# Antibody side chains at a helix and strand surface of a short-chain dehydrogenase/reductase

A surface that mixes hydrocarbon with charge poses a double problem: a binder must cover the nonpolar side chains without stripping water from charged groups that it cannot pair. The target here, a short-chain dehydrogenase/reductase sequence from the Terrabacteria group, presented such a surface, with aliphatic residues on a helix and nearby strands lying among arginine, lysine and glutamate.

Target sequence: MTKTILITGTSSGLGKGTARLFAHEGWNVVATMRRPEEERDLVQLPNVLVTRLDVQDRVSIVSAIEAAIARFERIDAVFKVVRRQ

The binder was an antibody Fv, with heavy and light chains each numbered sequentially.

Starting design: VH: QVQLLESGGKLVKPGGSLRLSCAASGFTFSDYRFIWIRQAPGKGLEWISYISASGKRTIYADSLMGRFTISRDNAKNSLYLQMNSLRTEDTAVYYCARITVGVDDDWRIYVYLAHWGQGTLVTVSS VL: DIVMTQSPLSLPVTPGEPASISCRSSQSLLNDYGFNLLEWYLQKPGQSPQLLIYLASDRASGVPDRFSGSGSGTDFTLKISRVEAEDAGVYYCMQNLEFPYTFGGGTKVEIK

Computed backbone of the complex, before any changes:
Amino acid sequence: MTKTILITGTSSGLGKGTARLFAHEGWNVVATMRRPEEERDLVQLPNVLVTRLDVQDRVSIVSAIEAAIARFERIDAVFKVVRRQ
Amino acid sequence: QVQLLESGGKLVKPGGSLRLSCAASGFTFSDYRFIWIRQAPGKGLEWISYISASGKRTIYADSLMGRFTISRDNAKNSLYLQMNSLRTEDTAVYYCARITVGVDDDWRIYVYLAHWGQGTLVTVSS
Amino acid sequence: DIVMTQSPLSLPVTPGEPASISCRSSQSLLNDYGFNLLEWYLQKPGQSPQLLIYLASDRASGVPDRFSGSGSGTDFTLKISRVEAEDAGVYYCMQNLEFPYTFGGGTKVEIK
Repeated sequence: MTKTILITGTSSGLGKGTARLFAHEGWNVVATMRRPEEERDLVQLPNVLVTRLDVQDRVSIVSAIEAAIARFERIDAVFKVVRRQ
Repeated sequence: QVQLLESGGKLVKPGGSLRLSCAASGFTFSDYRFIWIRQAPGKGLEWISYISASGKRTIYADSLMGRFTISRDNAKNSLYLQMNSLRTEDTAVYYCARITVGVDDDWRIYVYLAHWGQGTLVTVSS
Repeated sequence: DIVMTQSPLSLPVTPGEPASISCRSSQSLLNDYGFNLLEWYLQKPGQSPQLLIYLASDRASGVPDRFSGSGSGTDFTLKISRVEAEDAGVYYCMQNLEFPYTFGGGTKVEIK
């Protein structure tokens, strides 16, 4: 069964690059961001779900996980992108 | 507010069929997985079936011997249990329950059953 | 299937006294994250089961703090520090580590 990864902060930078990498490696990807309606690139990939997640909003975190499980039926890994100082 | 309401329980004869419904409101139904659980009169609780959010994956208790089918209609916010070849031992209150996801501060994922319907009684008797 | 064994089967309790209910599983309920996937329910007469405790020790919303859960692996305990009349009913443990989800046989708590 295809593995699924949920990645935070995927609208740009490291998070977006990580989402593309896992999608190219054959994973299902839950690419999360604060404003998913603005994403134009990742939505083109067939095994990528783009959904809202604000790390300061626990309800959004749970909702993103529920949507991920609804779409891909499993989450095998979570990658939390941390900004460097 | 999360609400689940079972209906369709009634008296049926052995060998008969019956379809139960579970109407859902107060949440995005298509995002959630569901189970059916039953309780024979004066007895304990028995899990009987599971359905994924898309409806593509289903699991059944071995005790059902393939006689029951769980399904869902996400457009109608409804969960169903089709029961065929009913036996007296299928007499029970039938509950639907929503599987809910939780996450802790370390982003570890878990599930729990906080929302159950009120139950609907199925009686199988000659 | 994971077998869940509860004791006692019946527990008469005087109001204001503590109560303790045991649940044992045939295998460990720890998942890969280190959570104990064990829940406790109260079913009052004529009602559906009500979640009291999840993850072996976390109280569900609205559950009074006189209810506490403890244990890990295969041995679990539900305690009621001061039983009240409204606590009467049948208590069930359940594992949700894997399907089939399985329940203990129940403990009937009676107020005397």

All structures and binding outcomes below were computed, and none was measured in an assay.

In the starting model, heavy CDR-H3 reached from the target's helix to its strands, while CDR-H1 and CDR-H2 met the far end of the helix and the following loop. Each variant was made from the best design so far and compared with it.

## Heavy p.Thr28Ile

Heavy Thr28, in CDR-H1, had no stable contact with the target. Its replacement by isoleucine scored level with the starting design, which was retained. Isoleucine made no lasting contact either, so the added hydrocarbon apparently had nothing to cover.

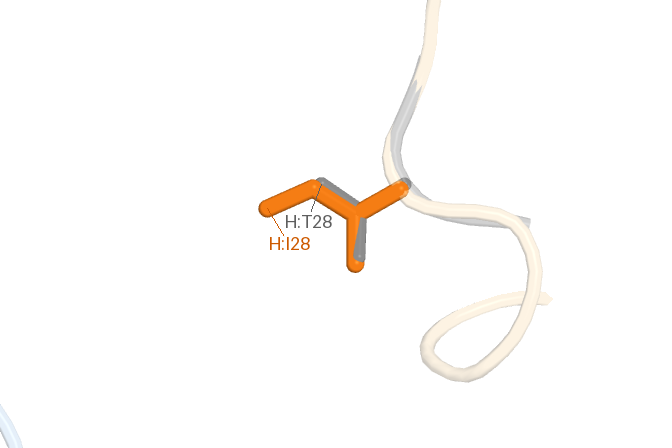
Heavy p.Thr28Ile, with no target residue near enough to draw; close-ups show the old side chain in gray, the new one in orange and target residues in blue. Throughout, dashed lines are the polar contacts of just the one model drawn; only those that persist from model to model count as bonds in the text.

## Light p.Tyr33Lys

Light Tyr33, in CDR-L1, also lacked a stable contact. With lysine there, the variant was predicted to bind more tightly and became the best design so far. The lysine formed no persistent contact at this stage, leaving the gain unexplained.

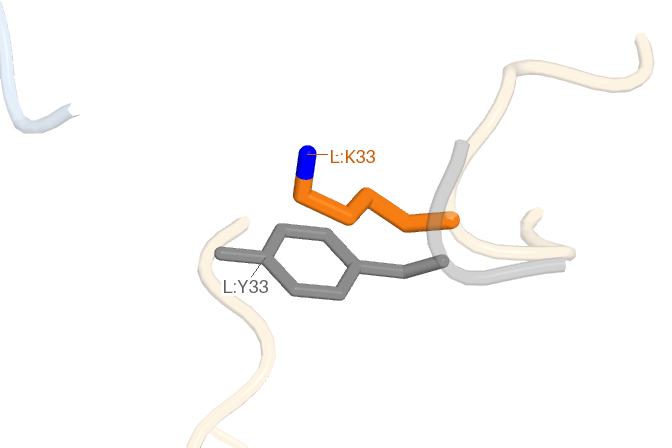
Light p.Tyr33Lys, with no target residue within drawing range.

## Heavy p.Ser52His

Heavy Ser52, in CDR-H2, had begun with a hydrogen bond to target Glu73 but now only grazed it. The histidine variant scored below the best design so far and was dropped. Histidine hydrogen-bonded to the backbone of target Ile69 and lay against Ala70 and Glu73. Accommodating the ring may have cost more than these contacts returned.

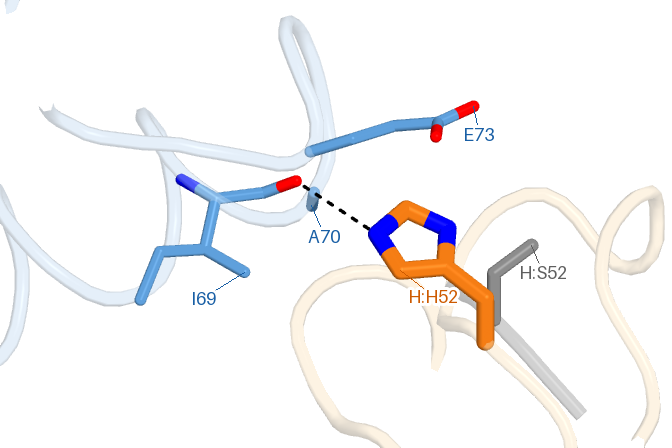
Heavy p.Ser52His with target Ile69, Ala70 and Glu73.

## Heavy p.Ala53Trp and p.Val101Lys

Heavy Ala53 rested on target Ala70. Heavy Val101, in CDR-H3, lay against target Ile65 and Glu66 and hydrogen-bonded to the latter through its backbone. Replacing them with tryptophan and lysine gave far weaker predicted binding, and the pair was discarded. The variant could not be placed reliably on the target. Two larger side chains may have crowded the helix, although neither could be blamed individually.

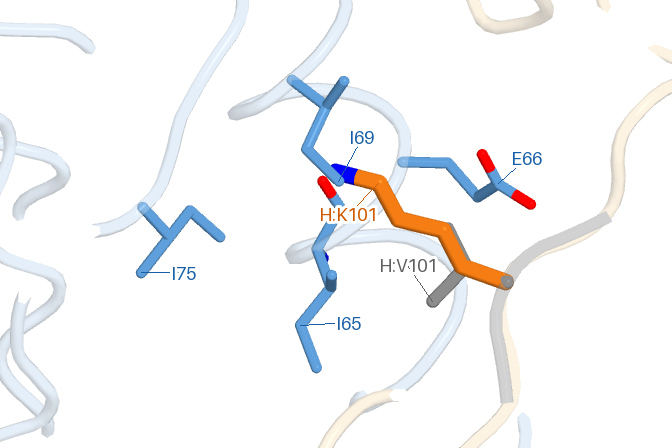
Heavy p.Val101Lys, overlaid on the earlier design's pose, with target Ile65, Glu66, Ile69 and Ile75.

## Heavy p.Tyr32Ile

Heavy Tyr32, in CDR-H1, leaned on target Glu66. The isoleucine variant scored above the best design so far and took its place. Isoleucine kept that contact, heavy Asp31 gained contacts with target Glu66 and Ala70, and heavy Arg98 formed a salt bridge with Glu66. Heavy Val101 lost its backbone hydrogen bond. Removing the ring plausibly let neighboring residues settle closer to the helix.

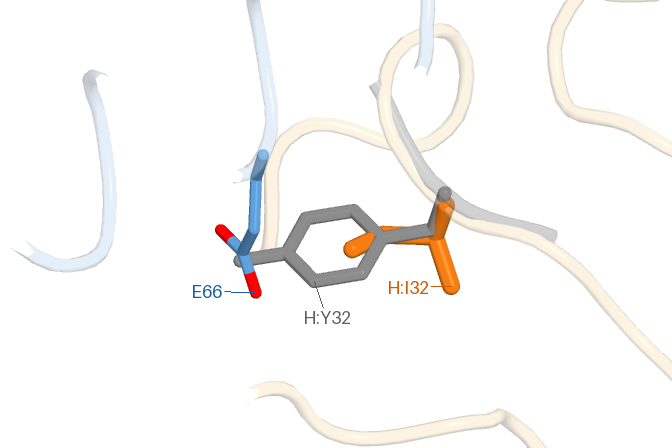
Heavy p.Tyr32Ile beside target Glu66.

## Heavy p.Arg33Lys

Heavy Arg33, in CDR-H1, lay against Ile69 on the target helix. Lysine preserved the charge, and the variant was predicted to bind more weakly, so arginine stayed. The shorter side chain only brushed target Ile69, suggesting that positive charge alone was insufficient.

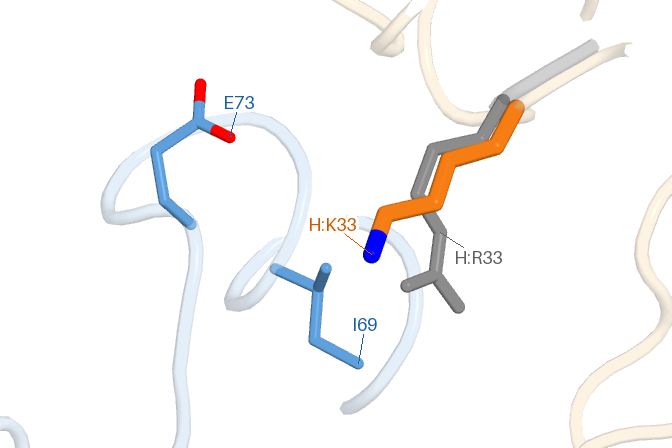
Heavy p.Arg33Lys with target Ile69 and Glu73.

## Heavy p.Arg33Ile

Isoleucine was next substituted for the same heavy arginine, offering target Ile69 a branched, nonpolar partner. This variant fell below the best design so far. The new residue scarcely reached target Ile69, and heavy Val101 lost a contact with target Val62. Hydrophobicity apparently could not make up for lost length.

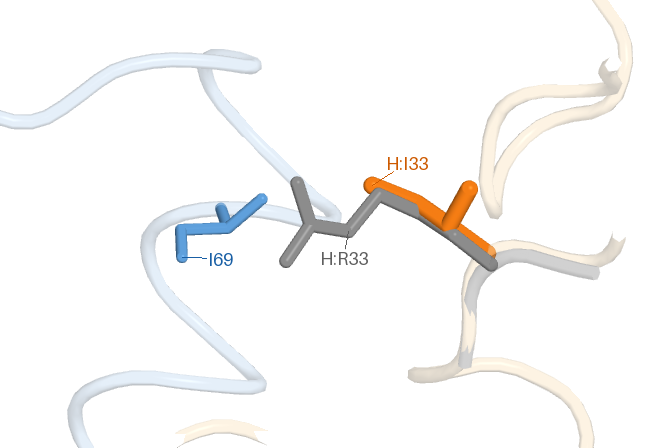
Heavy p.Arg33Ile beside target Ile69.

## Heavy p.Arg33Met

Methionine provided a flexible, uncharged alternative to heavy Arg33 opposite target Ile69. Predicted binding was weaker, and arginine was again kept. Methionine maintained the contact, but heavy Val101 parted from target Val62. Taken together, the replacements suggested that arginine's reach and flat, charged guanidinium group supplied something that simple contact with Ile69 did not.

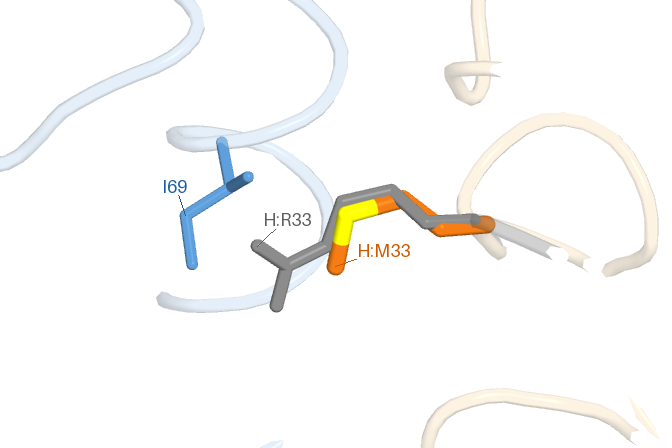
Heavy p.Arg33Met beside target Ile69.

## Heavy p.Ser52Lys

Lysine replaced heavy Ser52, which still had only slight contact with target Glu73. The variant scored below the best design so far and was set aside. Lysine lay along the glutamate and formed a salt bridge, while heavy Val101 lost target Val62. As with histidine, extra bulk may have disturbed the fit, and an exposed ion pair often repays little of its desolvation cost.

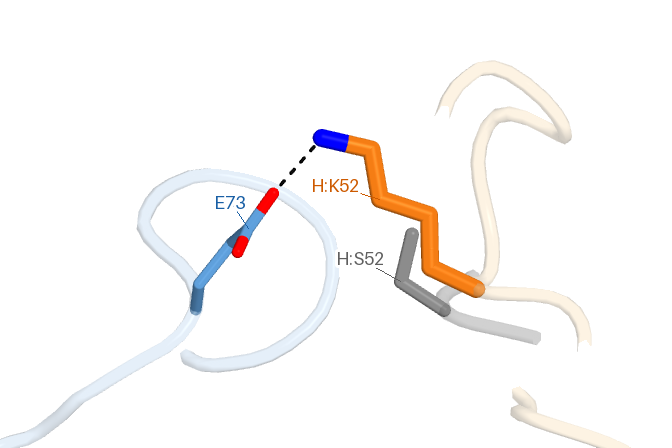
Heavy p.Ser52Lys beside target Glu73.

## Heavy p.Val101Trp

Heavy Val101 now touched Val62, Ile65 and Glu66 of the target helix. With tryptophan in its place, the variant was predicted to bind far more weakly and was rejected. The indole contacted target Ile65 and Ile69, while heavy Val103 lost target Ile65 and heavy Asp31 lost target Ala67. The position probably had room only for a compact side chain, consistent with the earlier variant containing lysine there.

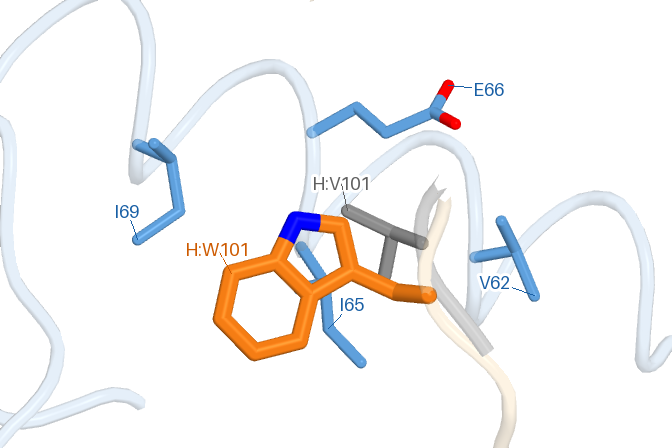
Heavy p.Val101Trp with target Val62, Ile65, Glu66 and Ile69.

## Heavy p.Ser52Ile and p.Val103Gly

Isoleucine replaced heavy Ser52 at the edge of target Glu73. Glycine simultaneously replaced heavy Val103, which touched target Ile65 and made a backbone hydrogen bond to target Arg58. The pair scored far below the best design so far and was abandoned. No dependable binding orientation emerged. Crowding in CDR-H2, a loss of packing and rigidity in CDR-H3, or both could have been responsible.

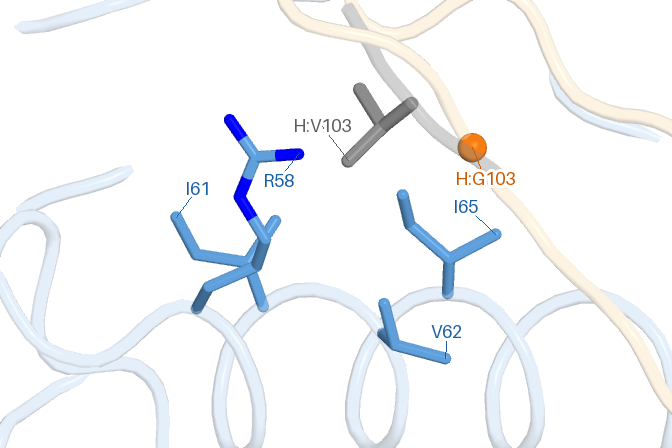
Heavy p.Val103Gly with target Arg58, Ile61, Val62 and Ile65.

## Heavy p.Asp105Gln and p.Trp107Glu

In CDR-H3, heavy Asp105 formed a salt bridge with target Arg58, and heavy Trp107 nestled among target Thr8, Leu53, Val55, Ile61, Val78 and Lys80. Changing them to glutamine and glutamate weakened predicted binding greatly, and both original residues were kept.

Glutamine held no stable contact. Glutamate touched target Val78 and formed a salt bridge with Lys80, but left the rest of the patch. Heavy Asp31 and Val101 also lost target Ala70 and Val62, respectively. A small charged group was probably a poor substitute for a broad ring on this largely nonpolar surface, though the lost Arg58 bridge may also have mattered.

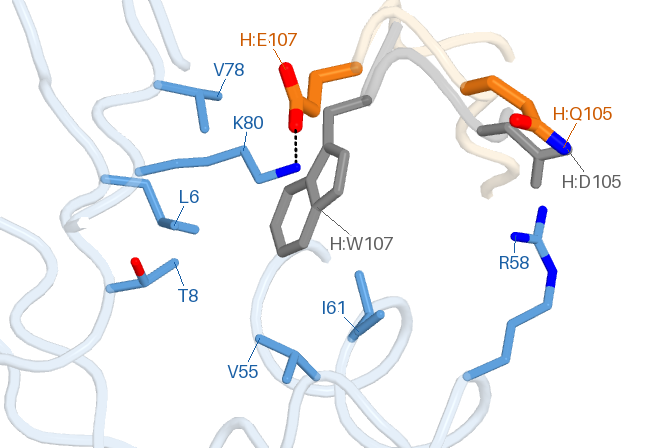
Heavy p.Trp107Glu and p.Asp105Gln with target Leu6, Thr8, Val55, Arg58, Ile61, Val78 and Lys80.

## Heavy p.Ser54Asp and p.Asp105Trp

Heavy Ser54, in CDR-H2, hydrogen-bonded to target Glu73, while heavy Asp105 paired with target Arg58. The variant carrying aspartate and tryptophan at these respective positions scored below the best design so far and was not kept. The new aspartate brought negative charge close to Glu73, tryptophan found no lasting partner, and heavy Val101 lost target Val62. Repulsion and the missing salt bridge were both plausible causes.

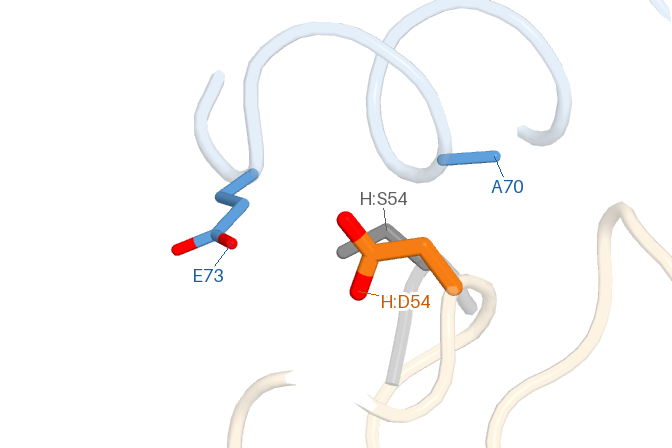
Heavy p.Ser54Asp with target Ala70 and Glu73.

## Heavy p.Ile109Asn and p.Val111Asp

In CDR-H3, heavy Ile109 touched target Ile65 and Ile75, whereas heavy Val111 had no stable contact. Their replacement by asparagine and aspartate was predicted to tighten binding, and this variant became the best design so far.

Asparagine lay against target Ile69, and aspartate made no persistent contact. Around target Glu73, heavy Tyr50 gained a hydrogen bond and heavy Ser52 and Arg57 gained packing contacts. Heavy Asp31 drew away from target Glu66, Ala67 and Ala70. The pair may have shifted the antibody toward a better fit between CDR-H2 and the target loop, but the contributions of the two replacements were not separated.

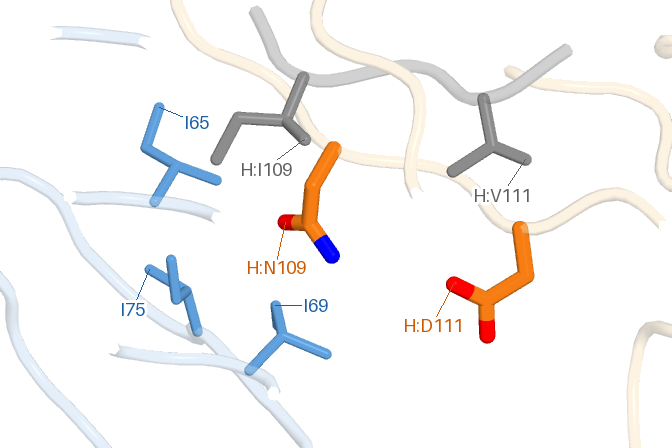
Heavy p.Ile109Asn and p.Val111Asp with target Ile65, Ile69 and Ile75.

## Heavy p.Asp31Thr

Heavy Asp31, in CDR-H1, now only skimmed target Ala70. Threonine left the score essentially unchanged, and aspartate was retained. The new contact was equally faint, suggesting that this position had become peripheral.

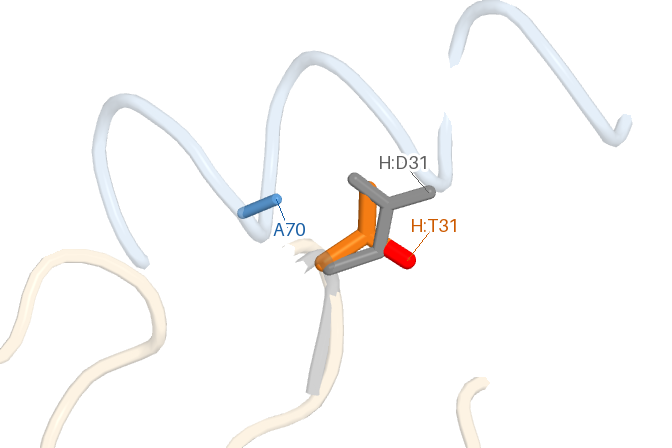
Heavy p.Asp31Thr beside target Ala70.

## Heavy p.Asp31Asn and p.Asn109Leu

Asparagine replaced heavy Asp31 at the margin of target Ala70, and leucine replaced heavy Asn109 against target Ile69. Weaker binding was predicted, so neither was carried forward.

Heavy Asn31 touched target Glu66 and Ala70, and heavy Leu109 met target Ile65 and Ile75, as isoleucine once had. Heavy Ile32 and Arg98 regained target Glu66, and heavy Val101 regained target Ile65. However, heavy Tyr50, Ser52 and Arg57 lost their new contacts with target Glu73. This resembled a return to the earlier fit, perhaps driven by leucine, although the pairing prevented a firm attribution.

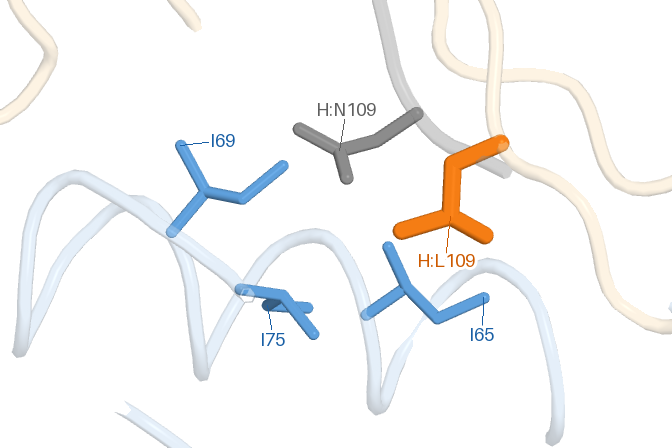
Heavy p.Asn109Leu with target Ile65, Ile69 and Ile75.

## Heavy p.Val103Ile

Heavy Val103 touched target Val62 and Ile65 and hydrogen-bonded to target Arg58 through its backbone. Isoleucine, one carbon larger, scored below the best design so far, and valine stayed. The variant kept these contacts and added packing with target Arg58 and Ile61, while heavy Arg98 regained its bridge to target Glu66. Heavy Tyr50 and Ser52, however, lost their contacts with target Glu73. Extra bulk at one end of the helix may have loosened the other.

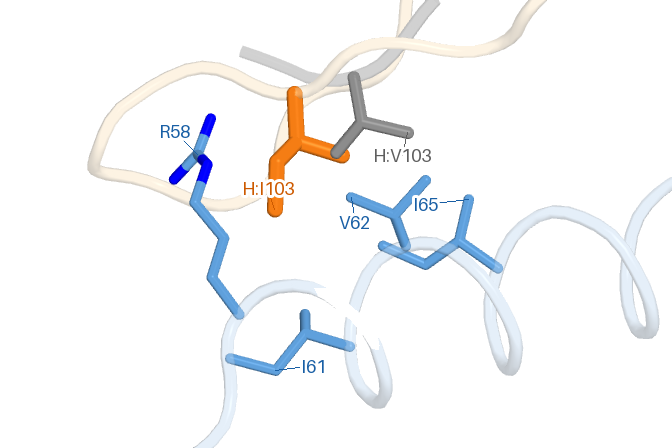
Heavy p.Val103Ile with target Arg58, Ile61, Val62 and Ile65.

## The assembled design

The best design overall combined light p.Tyr33Lys with heavy p.Tyr32Ile, p.Ile109Asn and p.Val111Asp. It scored far above the starting design, and its interface was predicted with confidence. In this model, light Lys33 hydrogen-bonded to the backbone of target Ile75, and heavy Arg57 touched target Met1 and formed a salt bridge with Glu73.

Final design: VH: QVQLLESGGKLVKPGGSLRLSCAASGFTFSDIRFIWIRQAPGKGLEWISYISASGKRTIYADSLMGRFTISRDNAKNSLYLQMNSLRTEDTAVYYCARITVGVDDDWRNYDYLAHWGQGTLVTVSS VL: DIVMTQSPLSLPVTPGEPASISCRSSQSLLNDKGFNLLEWYLQKPGQSPQLLIYLASDRASGVPDRFSGSGSGTDFTLKISRVEAEDAGVYYCMQNLEFPYTFGGGTKVEIK

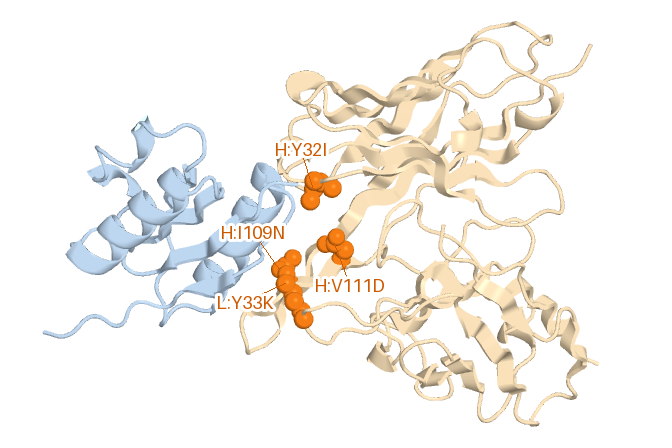
The whole final complex, with the target in pale blue, the binder in pale orange and side chains differing from the start as orange spheres.

## What the target asked of a binder

The predictions favored a broad aromatic side chain, heavy Trp107, on the patch around target Val55, Ile61 and Val78, although it was replaced only as part of a pair. Along the target helix they favored compact valines at heavy 101 and 103, alanine at heavy 53 opposite Ala70, and the long arginine at heavy 33 against Ile69. Around target Glu73, the preferred arrangement was a small serine at heavy 52, supported by a hydrogen bond from heavy Tyr50 and the positive charge of heavy Arg57.

Isoleucine was preferred to tyrosine at heavy 32, lysine to tyrosine at light 33, and the polar pair of heavy Asn109 and Asp111 to the original aliphatic residues. Heavy Asp105 was best left alone, although its bridge to target Arg58 was absent from the final model.

The predictions argued against enlarging the valines on the helix or the serine at heavy 52 and, less directly, against placing an acid beside target Glu73 or removing the tryptophan. Added contacts and salt bridges were unreliable guides, since several variants gained them locally while losing the fit elsewhere.